Biochemist: Which surface does this nanobody cover on its target, a colicin D immunity protein domain-containing protein from Bacteroidota?

Target: MDKVGIWKKYEMFDLFKDLEQAEEVLSKLTGGSSNNFNSVEDFYNAFVEELYDLKGQNVPNFEQICLWFAPTSAWDDFVGLDGMELANRIYERAEKWNKNNL

Starting nanobody: QLQLVESGGGLVQAGGSMRLSCAASGFSDILYVGWHRQAPGKQRELVAKILLDSTYYDDSVKGRFTISRDNTKNTVYLQMNSLKVEDTAVYYCAAMTVADGRREEYWGQGTQVTVSS

Computed backbone of the complex, before any changes:
């Protein structure tokens, strides 16, 4: 694997680490609602399915992650200001990955 | 310079009403506004918020409190009715803006609400 391939592997690894942290945050919440989900439990289930699907892709497409983690989207509906730093990091990394690799 | 300044707090008897105001200055686009409160010895908790056009209320205040926004005055309100001693806290206004795809949070200094029996 050349230097560019090694950096892409670490970039993707860091993003998946952040997504696993987000999964844990969602697993501890209950209730709430948003435009697309009747509860945070429903969002959590969709998130776990998406994470599973992403891990199976040769070159992951983080489009759905970008949609959920964009400012004012599903993540903000359920987590609010306490999850803001994690959401900023995920959104930036997912957008950058998609722009650079898709 | 971005600022949030709360006003309207004070002493009120249980069963009474009070309206808090949060004046926002320097903001060009506020996507999230909310009221949080912190009672002595407790962690700060969300009371009510507006995210775009959607509102949320904590179960403990639902039906008693109303959050609203006057965009012409760039001001957010919290109307508090049927106040209880348990509502005693410092109330904070919070806002979120976005710059270059990044969320930024802002907090006011807080205003004391004391509900006496």
């Amino acid at each position: 694997m050349d230097k560019v391939g090694i950096w892409k592997k670490y970039e993707m690894f860091d993003l998946f680490k952040d997504l696993e942290q987000a999964e844990e945050v969602l697993s501890k919440l209950t209730g709430g609602s948003s435009n697309n989900f009747n509860s945070v439990e429903d969002f959590y289930n969709a998130f776990v399915e998406e994470l599973y699907d992403l891990k199976g892709q040769n070159v992951p497409n983080f489009e759905q992650i970008c949609l959920w983690f964009a400012p004012t989207s599903a993540w903000d509906d359920f987590v609010g200001l306490d999850g803001m730093e994690l959401a900023n990091r995920i959104y930036e990394r997912a957008e950058k990955w998609n722009k650079n690799n898709l | 310079q971005l600022q949030l300044v709360e006003s309207g707090g004070g002493l009120v008897q249980a069963g009474g009403s009070m309206r808090l105001s949060c004046a926002a200055s320097g903001f060009s686009d506020i996507l999230y506004v909310g009221w949080h409160r912190q009672a002595p010895g407790k962690q700060r908790e969300l009371v009510a918020k507006i995210l775009l056009d959607s509102t949320y209320y904590d179960d403990s205040v639902k039906g008693r409190f109303t959050i609203s926004r006057d965009n012409t005055k760039n001001t957010v309100y919290l109307q508090m009715n049927s106040l209880k001693v348990e509502d005693t806290a410092v109330y904070y206004c919070a806002a979120m803006t976005v710059a270059d795809g990044r969320r930024e949070e802002y907090w006011g200094q807080g205003t004391q609400v004391t509900v006496s029996s």

Structural biologist: It covers a patch of helices and loops mixing acidic and nonpolar side chains. Every structure and binding outcome here is computed, not measured. Numbering is sequential along each chain, rather than by an antibody scheme.

Biochemist: In the binder's CDR3, Arg102 forms salt bridges with target Glu85 and Glu92 and touches Asn88, while Glu105 rests against target Met84. Does R102P/E105P gain or lose affinity?

Structural biologist: It loses a great deal of predicted affinity, and no reliable complex emerges. Lost salt bridges or proline's backbone constraints could be responsible, but the replacements can't be separated.

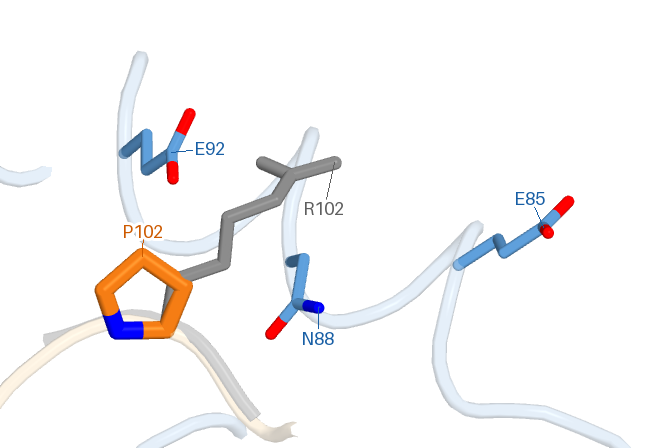
R102P beside target Glu85, Asn88 and Glu92, with the old side chain gray, the new one orange and target residues blue. Throughout, dashed lines are the polar contacts of just the one model drawn; the text follows the consensus of the predictions, so the two can differ.

Biochemist: Binder Met96 lies against target Leu81. Is M96R a gain or a loss?

Structural biologist: Seemingly a large loss, with no convincing binding mode predicted. A charged side chain probably suits this nonpolar contact poorly.

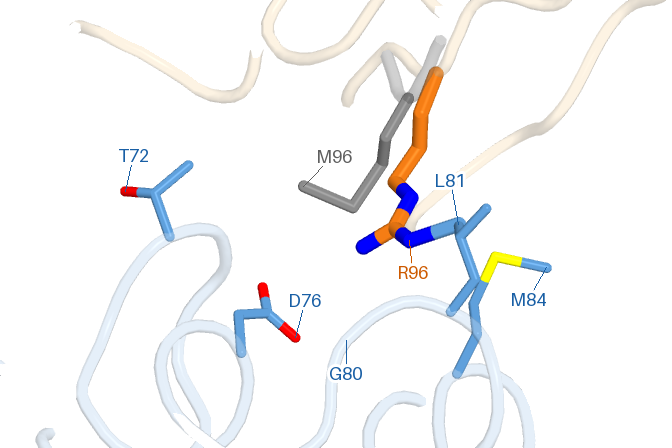
M96R near target Gly80, Leu81 and Met84.

Biochemist: In CDR2, Lys49 hydrogen-bonds to the backbone of target Asp76 and Asp77. Does K49H bind more tightly than the start?

Structural biologist: Yes, it is predicted to, and it becomes the current lead. His49 sits against Asp77 and keeps that backbone bond, while binder Tyr32 and Tyr56 gain contacts with target Gly80 and Gly32, respectively. The shorter side chain may let its neighbors settle closer.

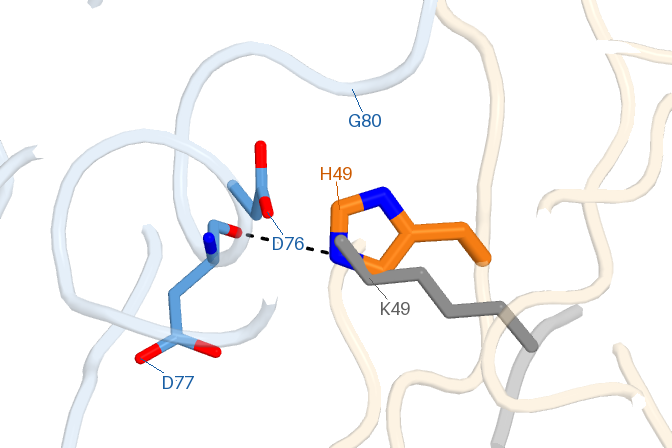
K49H beside target Asp76, Asp77 and Gly80.

Biochemist: With binder Tyr56 now on target Gly32, tell me whether Y56L gains or loses affinity.

Structural biologist: Neither; predicted affinity is about unchanged, so tyrosine stays. Leucine only grazes target Asp77 and Phe78, suggesting the ring's contact contributes little.

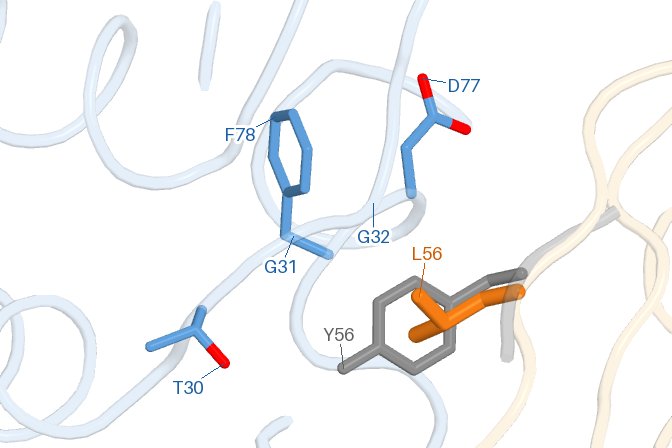
Y56L near target Gly32, Asp77 and Phe78.

Biochemist: Binder Ala94 touches target Leu81, and Glu105 still meets target Met84. Is A94S/E105G a gain or a loss?

Structural biologist: A predicted gain, making this the current lead. Both new residues barely reach the target, but the binder shifts: its Leu51 leaves target Thr72 for Phe78, Val79 and Gly80, and its His49 backbone bond and Tyr56 contact disappear. Removing a negative charge near an acidic surface may help, though neither replacement can take individual credit.

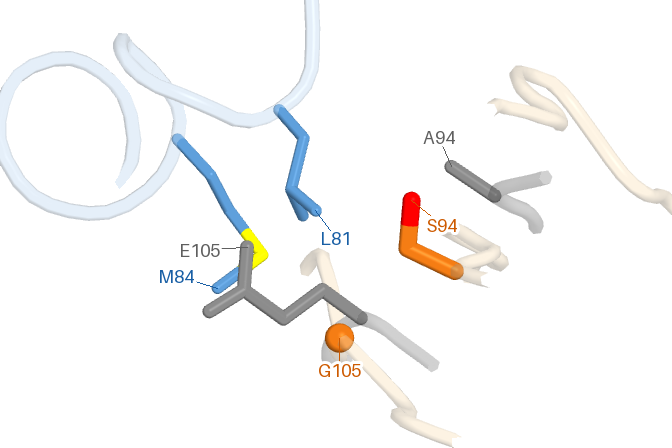
A94S/E105G beside target Leu81 and Met84.

Biochemist: Binder Gly101 skims target Pro71 and Tyr91. Binder Arg103 forms a salt bridge with target Asp76, hydrogen-bonds to Asn88 and the Phe69 backbone, and lies against Pro71, Met84 and Ala87. Does G101F/R103Y bind more tightly than the current lead?

Structural biologist: No; predicted binding is far weaker, with no dependable placement. Losing arginine's network is a plausible cause, although phenylalanine's bulk could contribute.

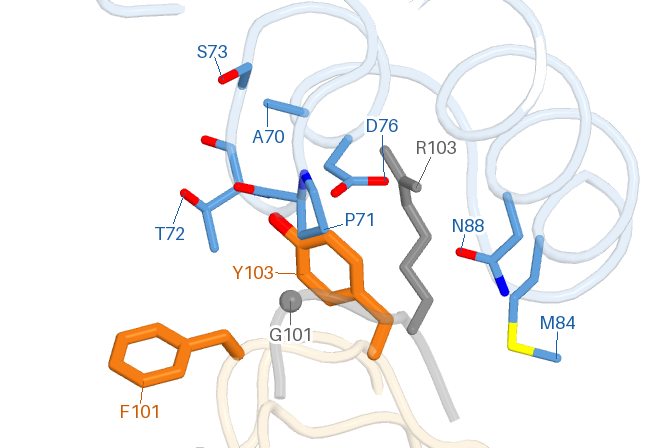
G101F/R103Y laid onto the earlier pose, near target Pro71, Asp76 and Asn88.

Biochemist: Binder Met96 now contacts target Leu81 and Met84, and Arg103 holds its network around target Asp76. Does M96Y/R103W gain or lose affinity?

Structural biologist: It loses heavily in the prediction, and the binder sits elsewhere. Tyr96 meets target Lys8 and Phe13, while Trp103 brushes target Lys17. The original site may not accommodate this aromatic pair.

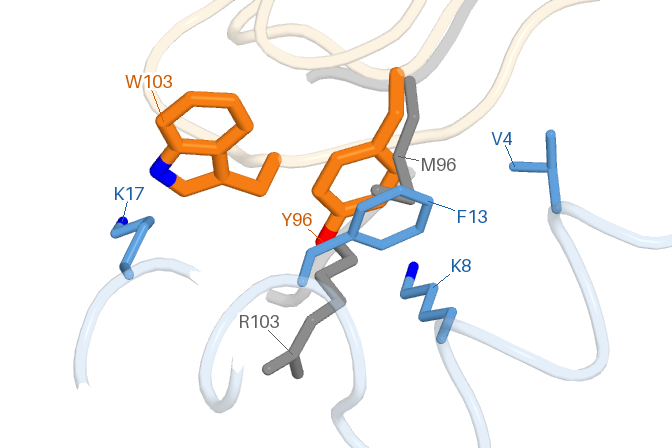
M96Y/R103W near target Lys8, Phe13 and Lys17, with the old binder laid onto the new pose.

Biochemist: Binder Leu51 covers target Phe78, Val79 and Gly80, while Arg103 links target Asp76 and Asn88. Is L51M/R103N a gain or a loss?

Structural biologist: Seemingly a severe loss; no trustworthy complex is predicted. Asparagine is probably too short to span arginine's partners, and it lacks the charge. Methionine's share is unknown.

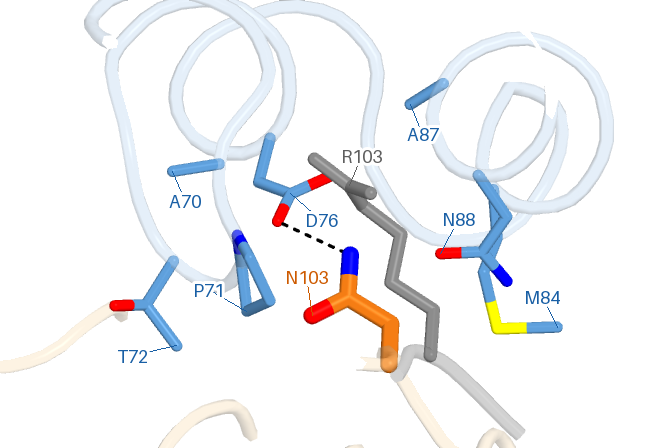
R103N among target Pro71, Asp76, Met84 and Asn88.

Biochemist: Binder Arg102 touches target Asn88 and pairs with Glu92. Does R102N bind more tightly than the current lead?

Structural biologist: No; computed binding is weaker. Asn102 scarcely reaches Asn88, and the binder shifts, returning its Leu51 to target Thr72. The missing salt bridge likely explains the cost.

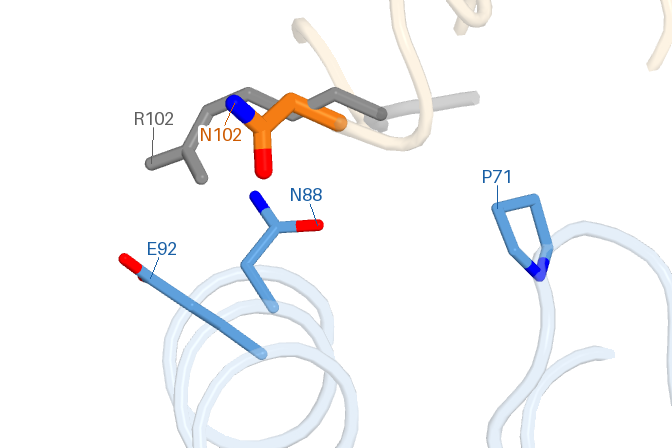
R102N near target Pro71, Asn88 and Glu92.

Biochemist: Binder Val98 and Arg103 both contact target Pro71, with the arginine also making its polar bonds. Does V98G/R103M gain or lose affinity?

Structural biologist: Predicted affinity falls sharply, leaving no well-defined arrangement. Methionine offers length without arginine's charge or hydrogen-bond donors, and glycine removes a nonpolar contact; either could matter.

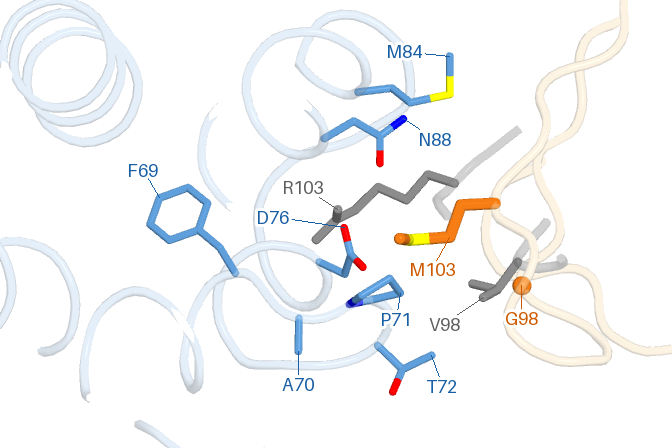
V98G/R103M laid onto the earlier pose, near target Phe69, Pro71 and Asp76.

Biochemist: Binder Leu51 lies along target Phe78 to Gly80, and Val98 against target Pro71. In your view, is L51I/V98W a gain or a loss?

Structural biologist: A predicted wash, so neither is kept. The binder shifts, with Ile51 meeting target Thr72, Asp76 and Asp77, and Trp98 spanning target Pro71 and Tyr91. Binder Arg103 loses some packing, perhaps offsetting the additions.

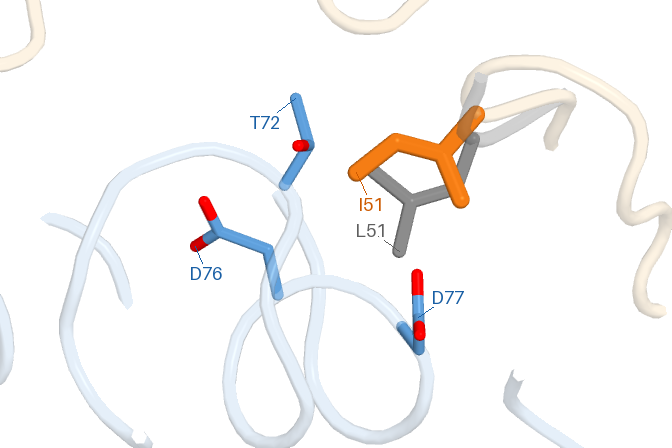
L51I near target Thr72, Asp76 and Asp77, with the old binder laid onto the new pose.

Biochemist: In CDR1, Leu31 touches target Thr72, while binder Glu104 hardly reaches target Met84. Does L31Y/E104I bind more tightly than the current lead?

Structural biologist: No, modelled binding is essentially unchanged, and the lead stands. Tyr31 keeps Thr72 and hydrogen-bonds to target Asp76, while Ile104 stays peripheral. Binder Leu51 and Leu52 lose contacts, which may cancel any benefit.

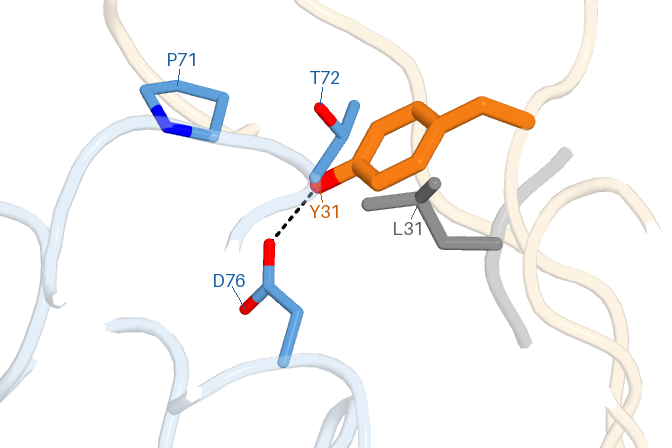
L31Y beside target Pro71, Thr72 and Asp76.

Biochemist: Binder Arg103 bonds to target Phe69, Asp76 and Asn88. Tell me whether R103Y alone gains or loses affinity.

Structural biologist: It loses a great deal of predicted affinity, with no credible bound position. This replacement therefore does the damage even without G101F, presumably because a rigid, neutral ring can't reproduce arginine's salt bridge and hydrogen bonds.

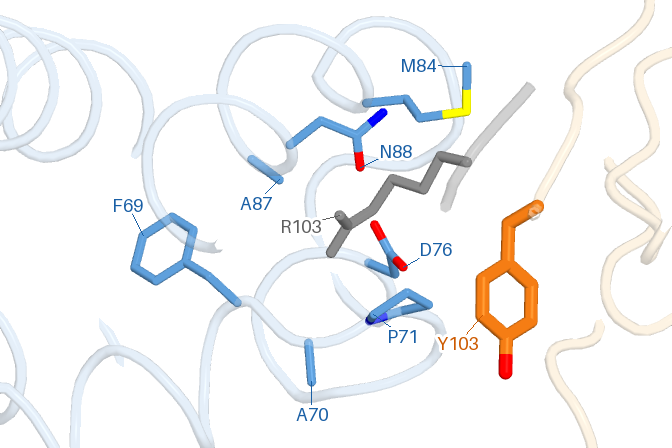
R103Y among target Phe69, Asp76, Met84 and Asn88.

Biochemist: Binder Tyr32 rests on target Gly80 and Leu81, and Arg103 has the same partners as before. Is Y32V/R103V a gain or a loss?

Structural biologist: Seemingly a major loss, as the prediction settles on no clear complex. Small valines probably replace neither the ring's surface nor arginine's reach, though their effects are entangled.

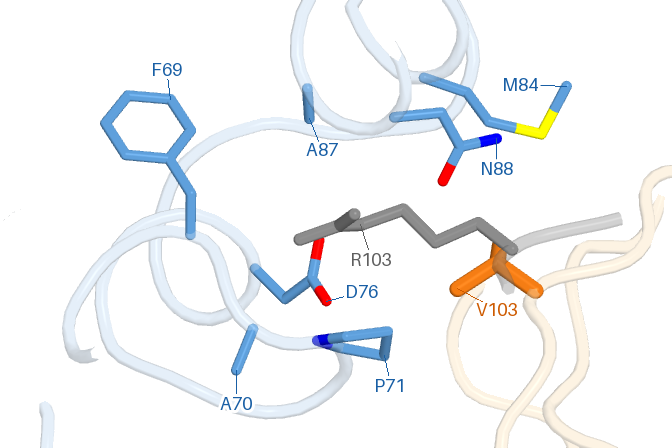
R103V laid onto the earlier pose, near target Phe69, Asp76 and Asn88.

Biochemist: Binder Leu31 contacts target Thr72, and Leu51 contacts target Phe78, Val79 and Gly80. Does L31Y/L51V bind more tightly than the current lead?

Structural biologist: Yes, tighter binding is predicted, and this variant takes the lead. Tyr31 lies against target Thr72 and Asp76, hydrogen-bonding to the latter, and Val51 touches both plus Asp77. Binder Tyr32 and His49 gain bonds to the backbone of target Leu81 and Asp77, respectively, although Arg103 loses one to target Asn88. The smaller valine may let these loops seat better.

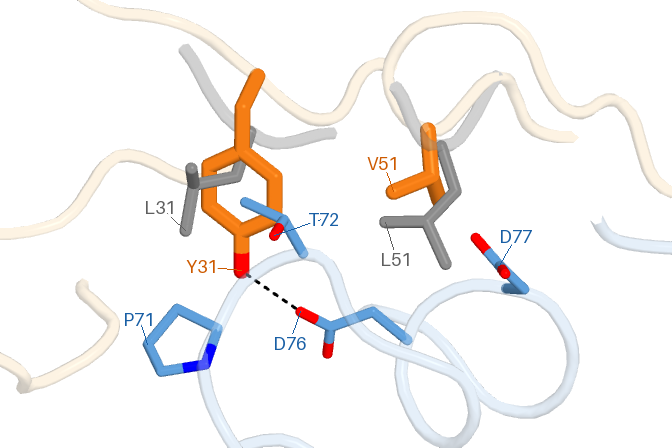
L31Y/L51V near target Thr72, Asp76 and Asp77, with the old binder laid onto the new pose.

Biochemist: With binder Val51 against target Thr72, Asp76 and Asp77, does V51L gain or lose affinity?

Structural biologist: It loses predicted affinity, so valine stays. Leucine trades target Thr72 for Phe78, binder Tyr31 switches its bond to Asp77, and those Tyr32 and His49 bonds vanish. Valine thus matters alongside Tyr31, probably through its compact fit.

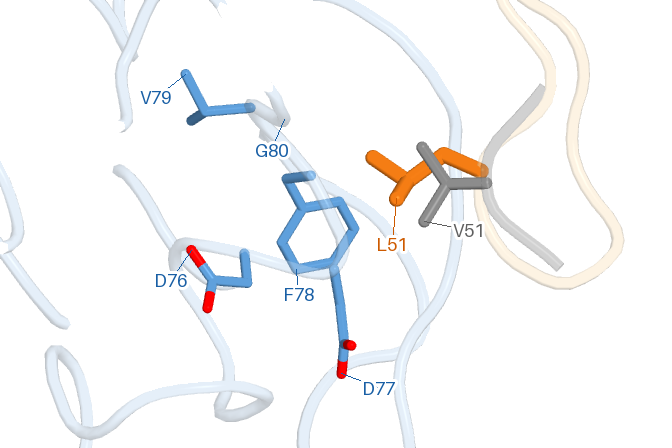
V51L near target Asp76, Asp77 and Phe78, with the old binder laid onto the new pose.

Biochemist: Which variant ranks highest overall?

Structural biologist: L31Y/K49H/L51V/A94S/E105G, which is predicted to bind far better than the start, with a confidently modelled interface.

Its sequence: QLQLVESGGGLVQAGGSMRLSCAASGFSDIYYVGWHRQAPGKQRELVAHIVLDSTYYDDSVKGRFTISRDNTKNTVYLQMNSLKVEDTAVYYCSAMTVADGRREGYWGQGTQVTVSS

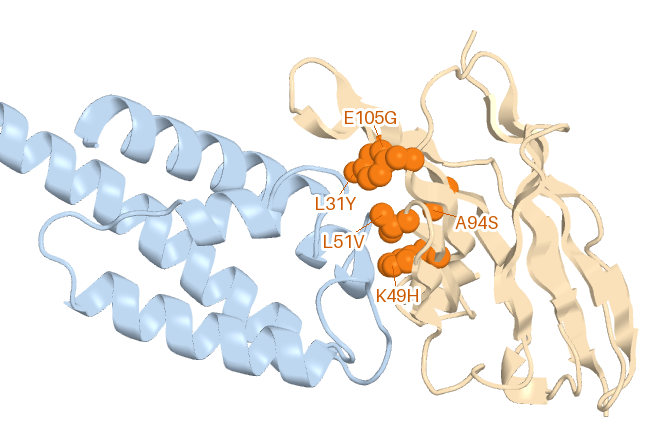
The whole final complex, with the target pale blue, the binder pale orange and side chains that differ from the start as orange spheres.

Biochemist: What does this target want from a binder?

Structural biologist: The predictions favor two CDR3 arginines: Arg103 reaching target Asp76, Asn88 and the Phe69 and Ala70 backbone, and Arg102 pairing with target Glu92. Around target Leu81, they favor nonpolar surface from binder Met96, accompanied by Tyr32 and Trp107. Along target Thr72, Asp76 and Asp77, they favor a hydrogen-bonding histidine at binder position 49 and a compact valine at 51, combined with Tyr31. Binder Ser94 and Gly105 help as a pair, while position 56 tolerates leucine.

They argue against replacing either arginine, putting a positive charge at 96, or introducing prolines at 102 and 105 together. Extra contacts, such as tryptophan's at 98, need not improve predicted binding when neighboring contacts are lost.